# Side-chain requirements for a nanobody against Roseiarcus CusF

The target is the Cu/Ag efflux protein CusF from Roseiarcus: MRRLRPVAMAIVALGLATSLAGGQEATSGIFAGHGRVEAVAPGTGALTIVHDDIEGFMPAMEMMYKVKTPDLSRDLRPGDAIDFKIDASTYTVIQVTRVLGAK

The starting binder is a 116-residue nanobody (VHH): EVQLVESGGGLVQAGGSLRLSCAASGSTFSTSTLGWYRQAPGKQRVVVASISSRGRAFYSNSVKGRFTISRDNAKNTVYLQMNSLKPEDTAVYYCWLNDVGFNQYWGQGTQVTVSS

This is the structural model for those sequences.
């Protein structure tokens, strides 16, 4: 006497080929950056930053990032020097501080 | 909806040159940051070069002085001129676009193989 539930073994083909269509890159973690604000988007507060190398994440470049909440960038203006933290998996600034006296 | 199509890859002798092109559709190309990444066999995908909507270019240290990124907004196309190629430049090269909506898009890649 035996239980013959051949059951569900046919579901083995669940995406064994984890090939990335379009070659997506997955970087995760929180990274610290330094840069200068180029623009603050109205409404969303998104930051365009010319930043230095962000070790382990991104080289020096000009790039637009989301902000976790719009109040993070509320008092920032083009030309401000900033230190910031980015969630690399979402390209989102989660912390930002204006660097006083820097140019 | 956004599509990026790379072309210009191939087999080339060390010391040679190639020019990669990436045609974009379905995006607001002129306001986007464009870039080139590469992935060598068994390695992570890494940035090679980027160019902002204002035309400011950035390069990884391994390609500075040899590669030039450029953009033609009228043709919605970004280019990578690769000179003085080395076997270490062998990789799949991917076009990348970051739009004003914070979306990142990738092409399917084009193989570059540099033989000695």
């Amino acid at each position: 006497m035996r239980r013959l539930r051949p059951v569900a073994m046919a579901i083995v083909a669940l995406g064994l080929a984890t090939s990335l269509a379009g070659g997506q890159e997955a970087t995760s973690g929180i990274f610290a950056g330094h840069g200068r604000v180029e623009a603050v988007a109205p409404g969303t507060g998104a930051l365009t930053i010319v930043h230095d190398d962000i070790e382990g994440f991104m080289p020096a470049m000009e790039m637009m990032y989301k902000v976790k909440t719009p109040d993070l960038s509320r008092d920032l203006r083009p030309g401000d020097a900033i230190d910031f933290k980015i969630d690399a998996s979402t390209y989102t600034v989660i912390q930002v501080t204006r660097v006083l006296g820097a140019k | 909806e956004v599509q990026l199509v790379e072309s210009g890859g191939g087999l080339v002798q060390a010391g040679g040159s190639l020019r990669l092109s990436c045609a974009a559709s379905g995006s607001t190309f002129s306001t986007s940051t464009l870039g080139w990444y590469r992935q060598a066999p068994g390695k992570q995908r890494v940035v090679v070069a980027s160019i902002s909507s204002r035309g400011r270019a950035f390069y990884s240290n391994s390609v500075k002085g040899r590669f030039t990124i450029s953009r033609d907004n009228a043709k919605n196309t970004v280019y990578l001129q690769m000179n003085s190629l080395k076997p270490e430049d062998t990789a799949v090269y991917y076009c990348w676009l970051n739009d004003v909506g914070f979306n990142q898009y990738w092409g399917q890649g084009t193989q570059v193989t540099v033989s000695s």

The site centres on a target strand running from Met61 to Lys66, where three methionines and a tyrosine lie among charged side chains. The nanobody's CDR2 initially meets the Met61 and Glu62 end, together with nearby Glu38, while CDR3 covers Met63 to Lys66 and reaches the target's Tyr91. Residues are numbered sequentially along each chain, not by an antibody scheme. All structures and binding effects described here come from computation, not measurement.

## 1. F102L

When F102L is introduced into the starting design, predicted binding declines. Phe102, in CDR3, rests against the target's Ala46, Met64, Tyr65 and Lys66. Leucine keeps the hydrophobic character but replaces a flat ring with a branched chain. The variant has no reliable pose, so the cause of the decline is unresolved.

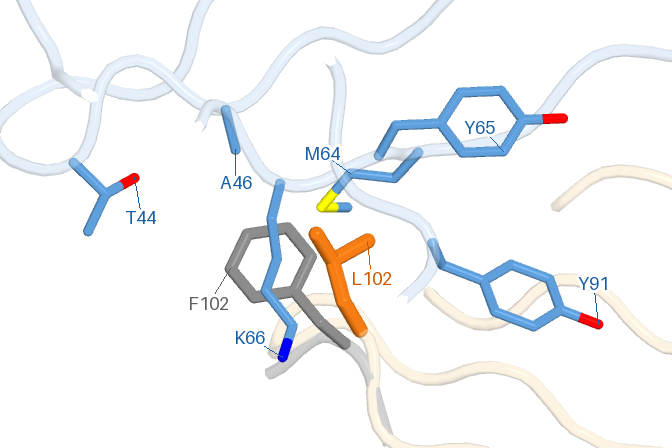
F102L laid onto the earlier pose, with the old side chain gray, the new one orange, and target residues including Ala46, Met64, Tyr65 and Lys66 blue. These views use one predicted model apiece and draw its polar contacts as dashes; the text goes by what most predictions agree on, which may be fewer bonds.

## 2. R56K

The R56K variant is predicted to engage the target less strongly than the starting design. Arg56, in CDR2, touches the target's Val50 and forms a salt bridge with its Glu62. Lysine preserves the charge yet yields no dependable pose, which suggests that arginine's reach or broad guanidinium group matters here.

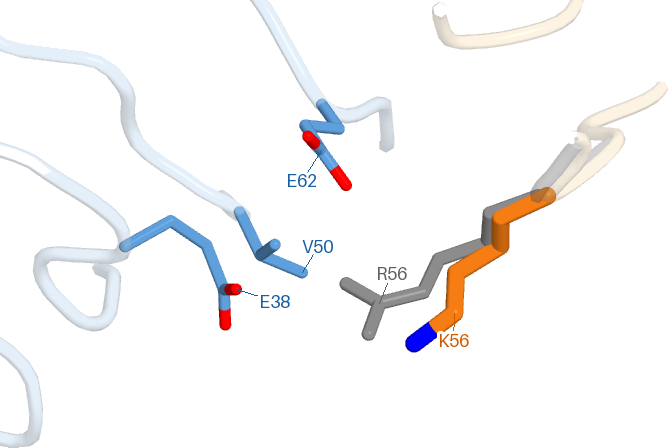
R56K laid onto the earlier pose, with target Glu38, Val50 and Glu62.

## 3. Q104L

Introducing Q104L leaves the computed affinity about unchanged. Gln104, in CDR3, lies against the target's Tyr91, and leucine keeps that contact while adding Met63. The pose shifts, bringing binder Val47 onto target Met61 and binder Asn98 onto target Met64. These additions give no clear advantage, and the mutation is not retained.

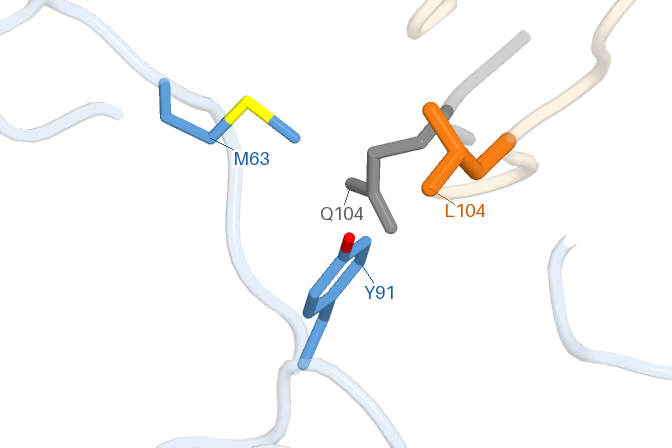
Q104L beside target Met63 and Tyr91.

## 4. Q104Y

When Q104Y is introduced into the starting design, modelled binding declines. An aromatic ring could in principle extend glutamine's contact with target Tyr91, but this variant cannot be placed with confidence. Since leucine is tolerated, the larger, more rigid tyrosine may fit poorly.

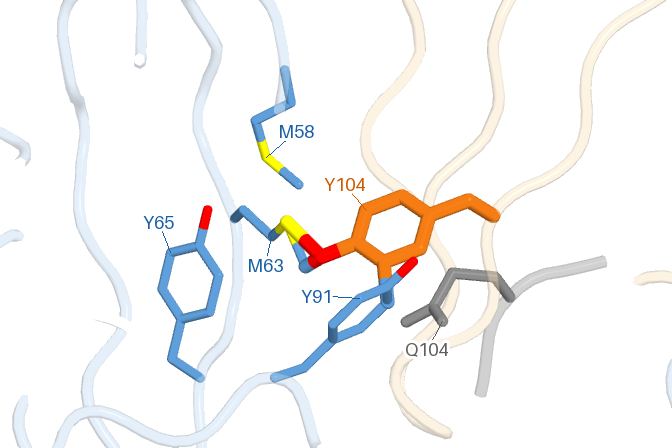
Q104Y with target Met58, Met63, Tyr65 and Tyr91.

## 5. S50P and F58L

The variant carrying S50P and F58L is expected to bind less strongly than the starting design. In CDR2, Ser50 touches target Met61, while Phe58 spans the target's Val50, Ala60, Met61 and Glu62. Proline constrains the backbone and leucine removes an aromatic face. No trustworthy pose results, and either mutation could be responsible.

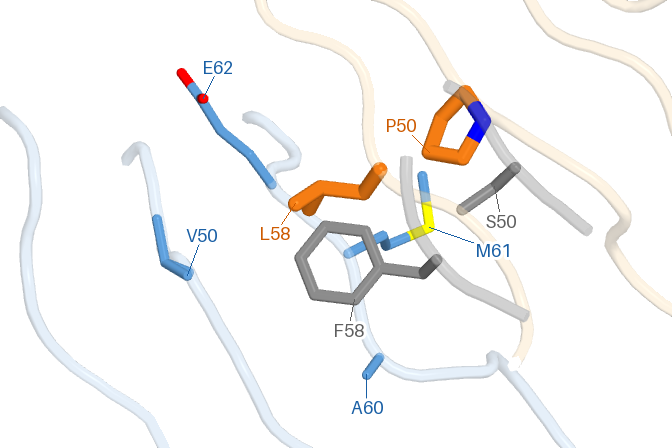
S50P and F58L with target Val50, Ala60, Met61 and Glu62.

## 6. S52T

Introducing S52T decreases the predicted affinity. Ser52, in CDR2, sits against target Glu62, which also pairs with the binder's Arg54 and Arg56. Threonine's extra methyl group may crowd this polar cluster, although there is no reliable pose to confirm it.

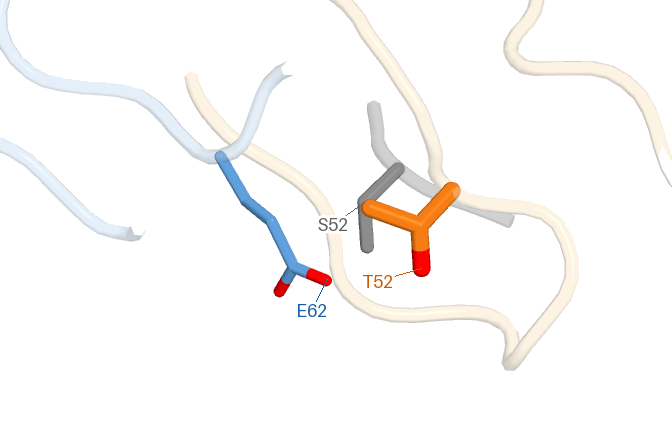
S52T beside target Glu62.

## 7. S50V

When S50V is introduced into the starting design, predicted binding improves greatly. Serine touches only the target's Met61, whereas valine reaches Met58, Pro59 and Met61. A compact hydrophobic side chain probably suits this nonpolar patch better than a hydroxyl does.

The pose also shifts. Framework Tyr37 gains hydrogen bonds to the target's Tyr91 and Phe57 backbone, and framework Val46 meets target Gly56. The design improves despite losing binder Ser52's contact with target Glu62 and the salt bridges from Arg54 and Arg56 to target Glu38 and Glu62, respectively. It becomes the best design so far.

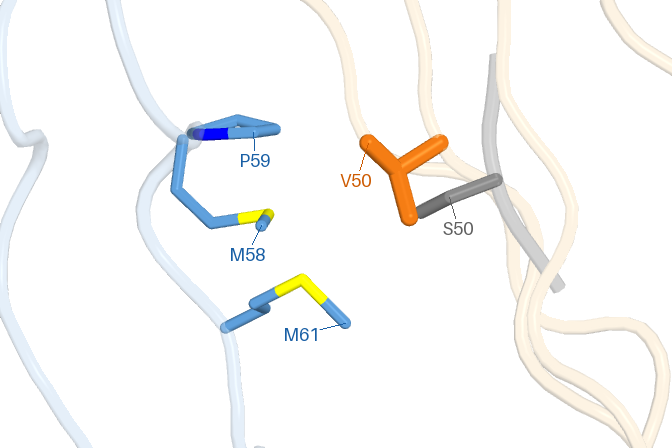
S50V with target Met58, Pro59 and Met61.

## 8. F102V

The F102V variant is predicted to engage the target far less strongly than the best design so far. In that design, Phe102 still covers the target's Ala46, Met64, Tyr65 and Lys66. Valine is shorter and branches next to the backbone, but without a credible pose the contacts cannot show whether either property is responsible.

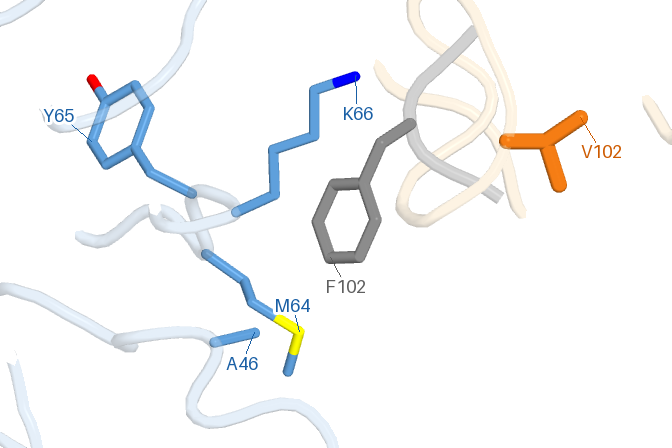
F102V laid onto the earlier pose, with target Ala46, Met64, Tyr65 and Lys66.

## 9. N98Q

Introducing N98Q sharply decreases the computed affinity. Asn98, in CDR3, only grazes target Met63, and glutamine offers the same amide one methylene farther out, yet the modelled complex becomes uncertain. So light a contact does not explain the loss; the shorter side chain may help to shape the loop.

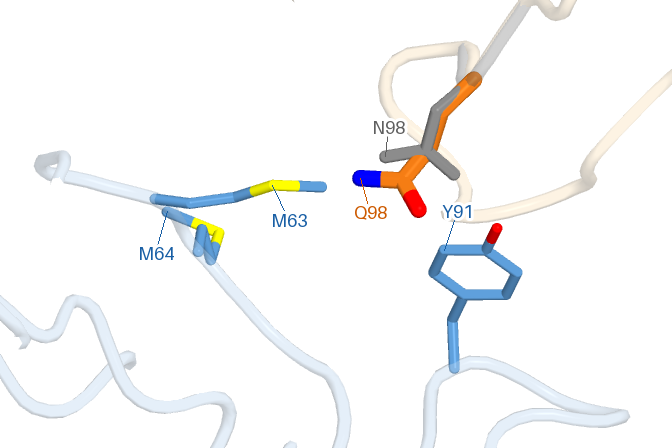
N98Q laid onto the earlier pose, with target Met63, Met64 and Tyr91.

## 10. F102G

When F102G is introduced into the best design so far, predicted binding holds roughly steady. Glycine merely brushes the target residues that phenylalanine covers. As the pose shifts, the binder's Val47, Arg54 and Phe58 gain contacts with target Met61, Glu38 and Glu62, respectively, while framework contacts with target Gly56 and Phe57 disappear.

The ring is therefore dispensable here, although leucine and valine both fare poorly. Glycine's flexibility may permit a compensating arrangement that branched side chains do not. The best design so far keeps Phe102.

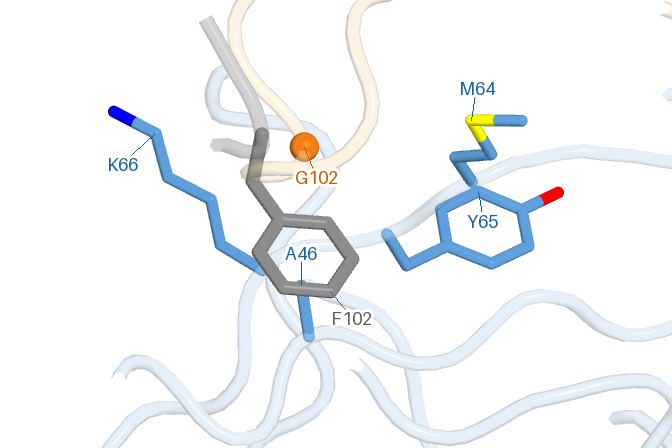
F102G with the old binder laid onto the new pose, beside target Ala46, Met64, Tyr65 and Lys66.

## 11. Y59E

The Y59E variant is expected to bind far less strongly than the best design so far. The binder's Tyr59, in CDR2, makes only marginal contact with the target's Pro59, and glutamate leaves no convincing pose. That contact hardly accounts for the effect, which may reflect lost support for CDR2 or an unfavourable new charge.

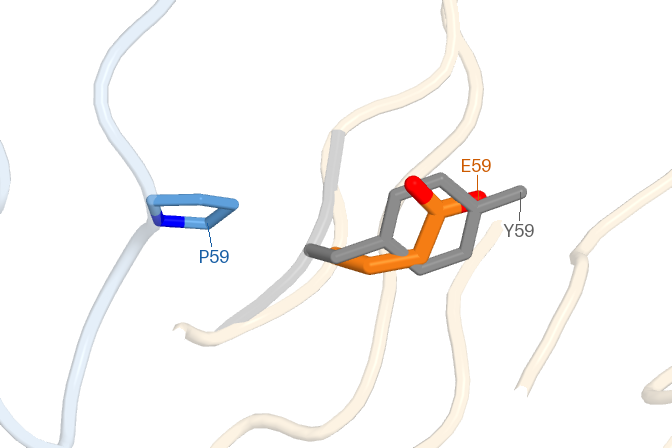
Y59E laid onto the earlier pose, beside target Pro59.

## 12. W96V

Introducing W96V greatly decreases the modelled affinity. Trp96, at the base of CDR3, bridges the target's Met58, Met63 and Tyr91, and the valine variant cannot be positioned reliably. The broad indole suits methionine and aromatic neighbours, and valine is probably too small to span them.

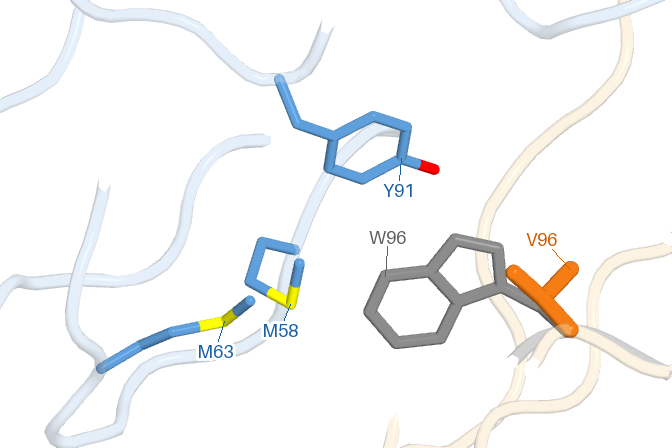
W96V laid onto the earlier pose, with target Met58, Met63 and Tyr91.

## 13. F58Y

When F58Y is introduced into the best design so far, predicted binding improves. Both rings lie against the target's Pro59 and Met61, so the contacts do not explain the gain. Tyrosine preserves the aromatic face and adds a hydroxyl, which may suit the polar surroundings near target Glu62. F58Y is carried forward with S50V.

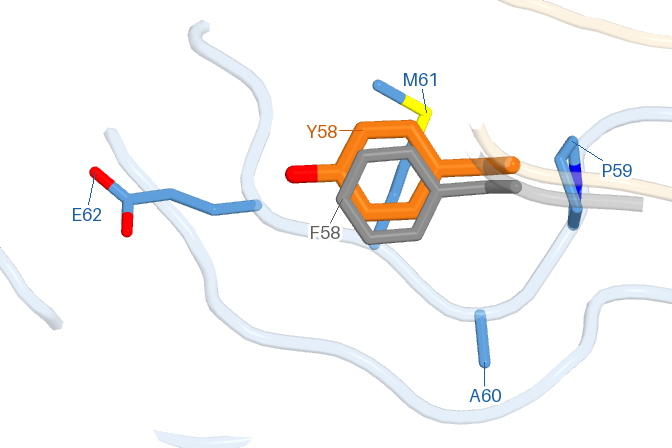
F58Y with target Pro59, Ala60, Met61 and Glu62.

## 14. T33I and F102G

The variant carrying T33I and F102G is predicted to engage the target more strongly than the best design so far. Thr33, in CDR1, has no persistent contact, whereas isoleucine lies across target Glu62, Met63 and Met64. Gly102 again gives up most of the ring's contact.

In the shifted pose, binder Gln44 hydrogen-bonds to target Thr27, Val47 meets target Met61, and Arg54 regains its salt bridge with target Glu38. Framework contacts with target Gly56 and Phe57 are lost. Because F102G alone is about neutral, isoleucine's hydrophobic surface is a plausible source of the gain, but T33I is not tested separately. Both mutations are carried forward.

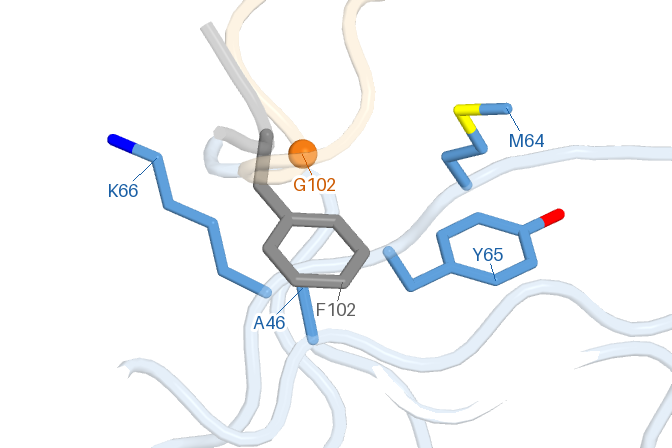
F102G with the old binder laid onto the new pose, showing target Ala46, Met64, Tyr65 and Lys66.

## 15. I33M and N98R

Introducing I33M and N98R greatly decreases the computed affinity. Met33 touches the target's Met61 and Met63, giving up isoleucine's contacts with Glu62 and Met64. Arg98 keeps asparagine's hydrogen bond to the target's Met64 backbone but leans on Met63 instead of Met64.

The pose shifts, gaining framework contacts with target Ala26, Gly56 and Phe57 while losing the links from binder Gln44, Val47 and Arg54 to target Thr27, Met61 and Glu38. The longer side chains may seat poorly on the strand, though their effects cannot be separated. Neither is retained.

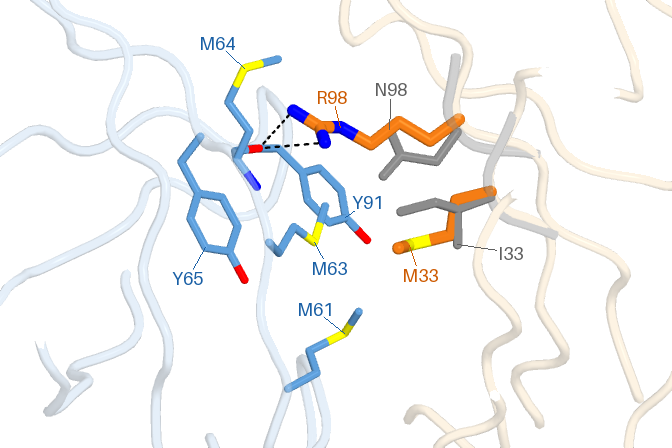
I33M and N98R with the old binder laid onto the new pose, near target Met61, Met63 and Met64.

## 16. I33N

When I33N is introduced into the best design so far, modelled binding declines. Asparagine exchanges isoleucine's packing across target Glu62 to Met64 for a hydrogen bond to the Glu62 backbone. Binder Val47 gains contact with target Met58, while Gln44 loses its bond to target Thr27. As the two side chains are similar in size, nonpolar contact appears the more valuable here, and Ile33 stays.

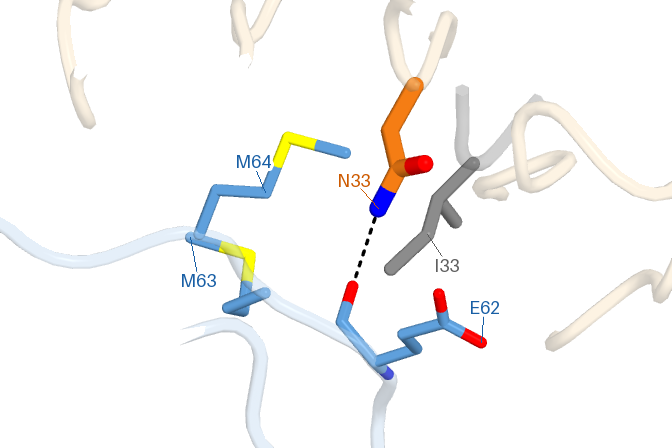
I33N with target Glu62, Met63 and Met64.

## 17. Y58L

The Y58L variant is predicted to engage the target far less strongly than the best design so far. In the current pose, Tyr58 rests on target Met61 and Glu62 and hydrogen-bonds to Glu62. Leucine touches both residues but cannot form that bond. The missing hydroxyl and aromatic face may both contribute, and Tyr58 is kept.

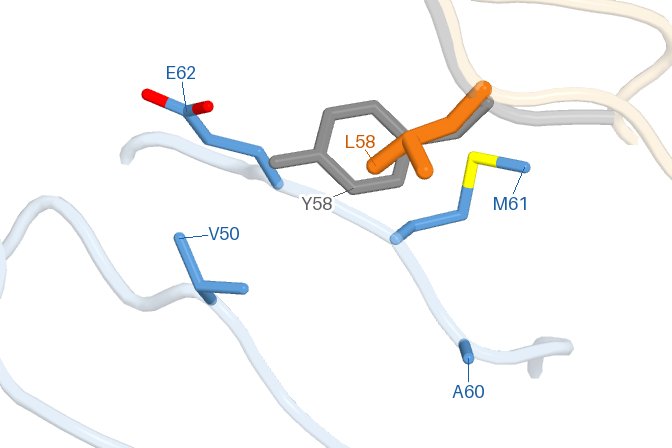
Y58L with target Val50, Ala60, Met61 and Glu62.

## The final design and the preferences of the site

The best design overall combines T33I, S50V, F58Y and F102G. It has a confidently modelled interface and is predicted to bind far better than the starting nanobody.

Its sequence is: EVQLVESGGGLVQAGGSLRLSCAASGSTFSTSILGWYRQAPGKQRVVVAVISSRGRAYYSNSVKGRFTISRDNAKNTVYLQMNSLKPEDTAVYYCWLNDVGGNQYWGQGTQVTVSS

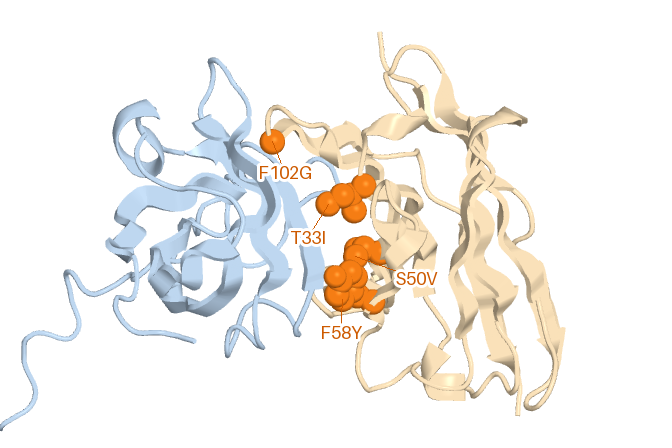
The final complex, with the target pale blue, the binder pale orange and the side chains that differ from the start as orange spheres.

The predictions favour a binder that covers the target's methionine-rich strand with well-fitted hydrophobic side chains. These are a compact valine at binder position 50 against Met61, an isoleucine at 33 across Glu62 to Met64, and a broad tryptophan at 96 against Met63, flanked by the binder's Val47 and Val100. At position 58 they favour tyrosine, which offers both an aromatic face and a hydrogen bond to target Glu62. At 98 they favour the short asparagine, which bonds to the target's Met64 backbone. Around this core, the binder's Tyr37, Gln44, Arg54 and Asn103 make polar contacts with target Tyr91, Thr27, Glu38 and Lys66, respectively.

The predictions disfavour smaller aliphatic residues at binder positions 58 and 96, a polar asparagine at 33, glutamate at 59 and tyrosine at 104. Position 102 accepts phenylalanine or glycine, but neither branched residue tried. Even conservative mutations such as S52T, R56K and N98Q lower predicted binding in the designs where they are tested, so chemical similarity alone is a poor guide at this site.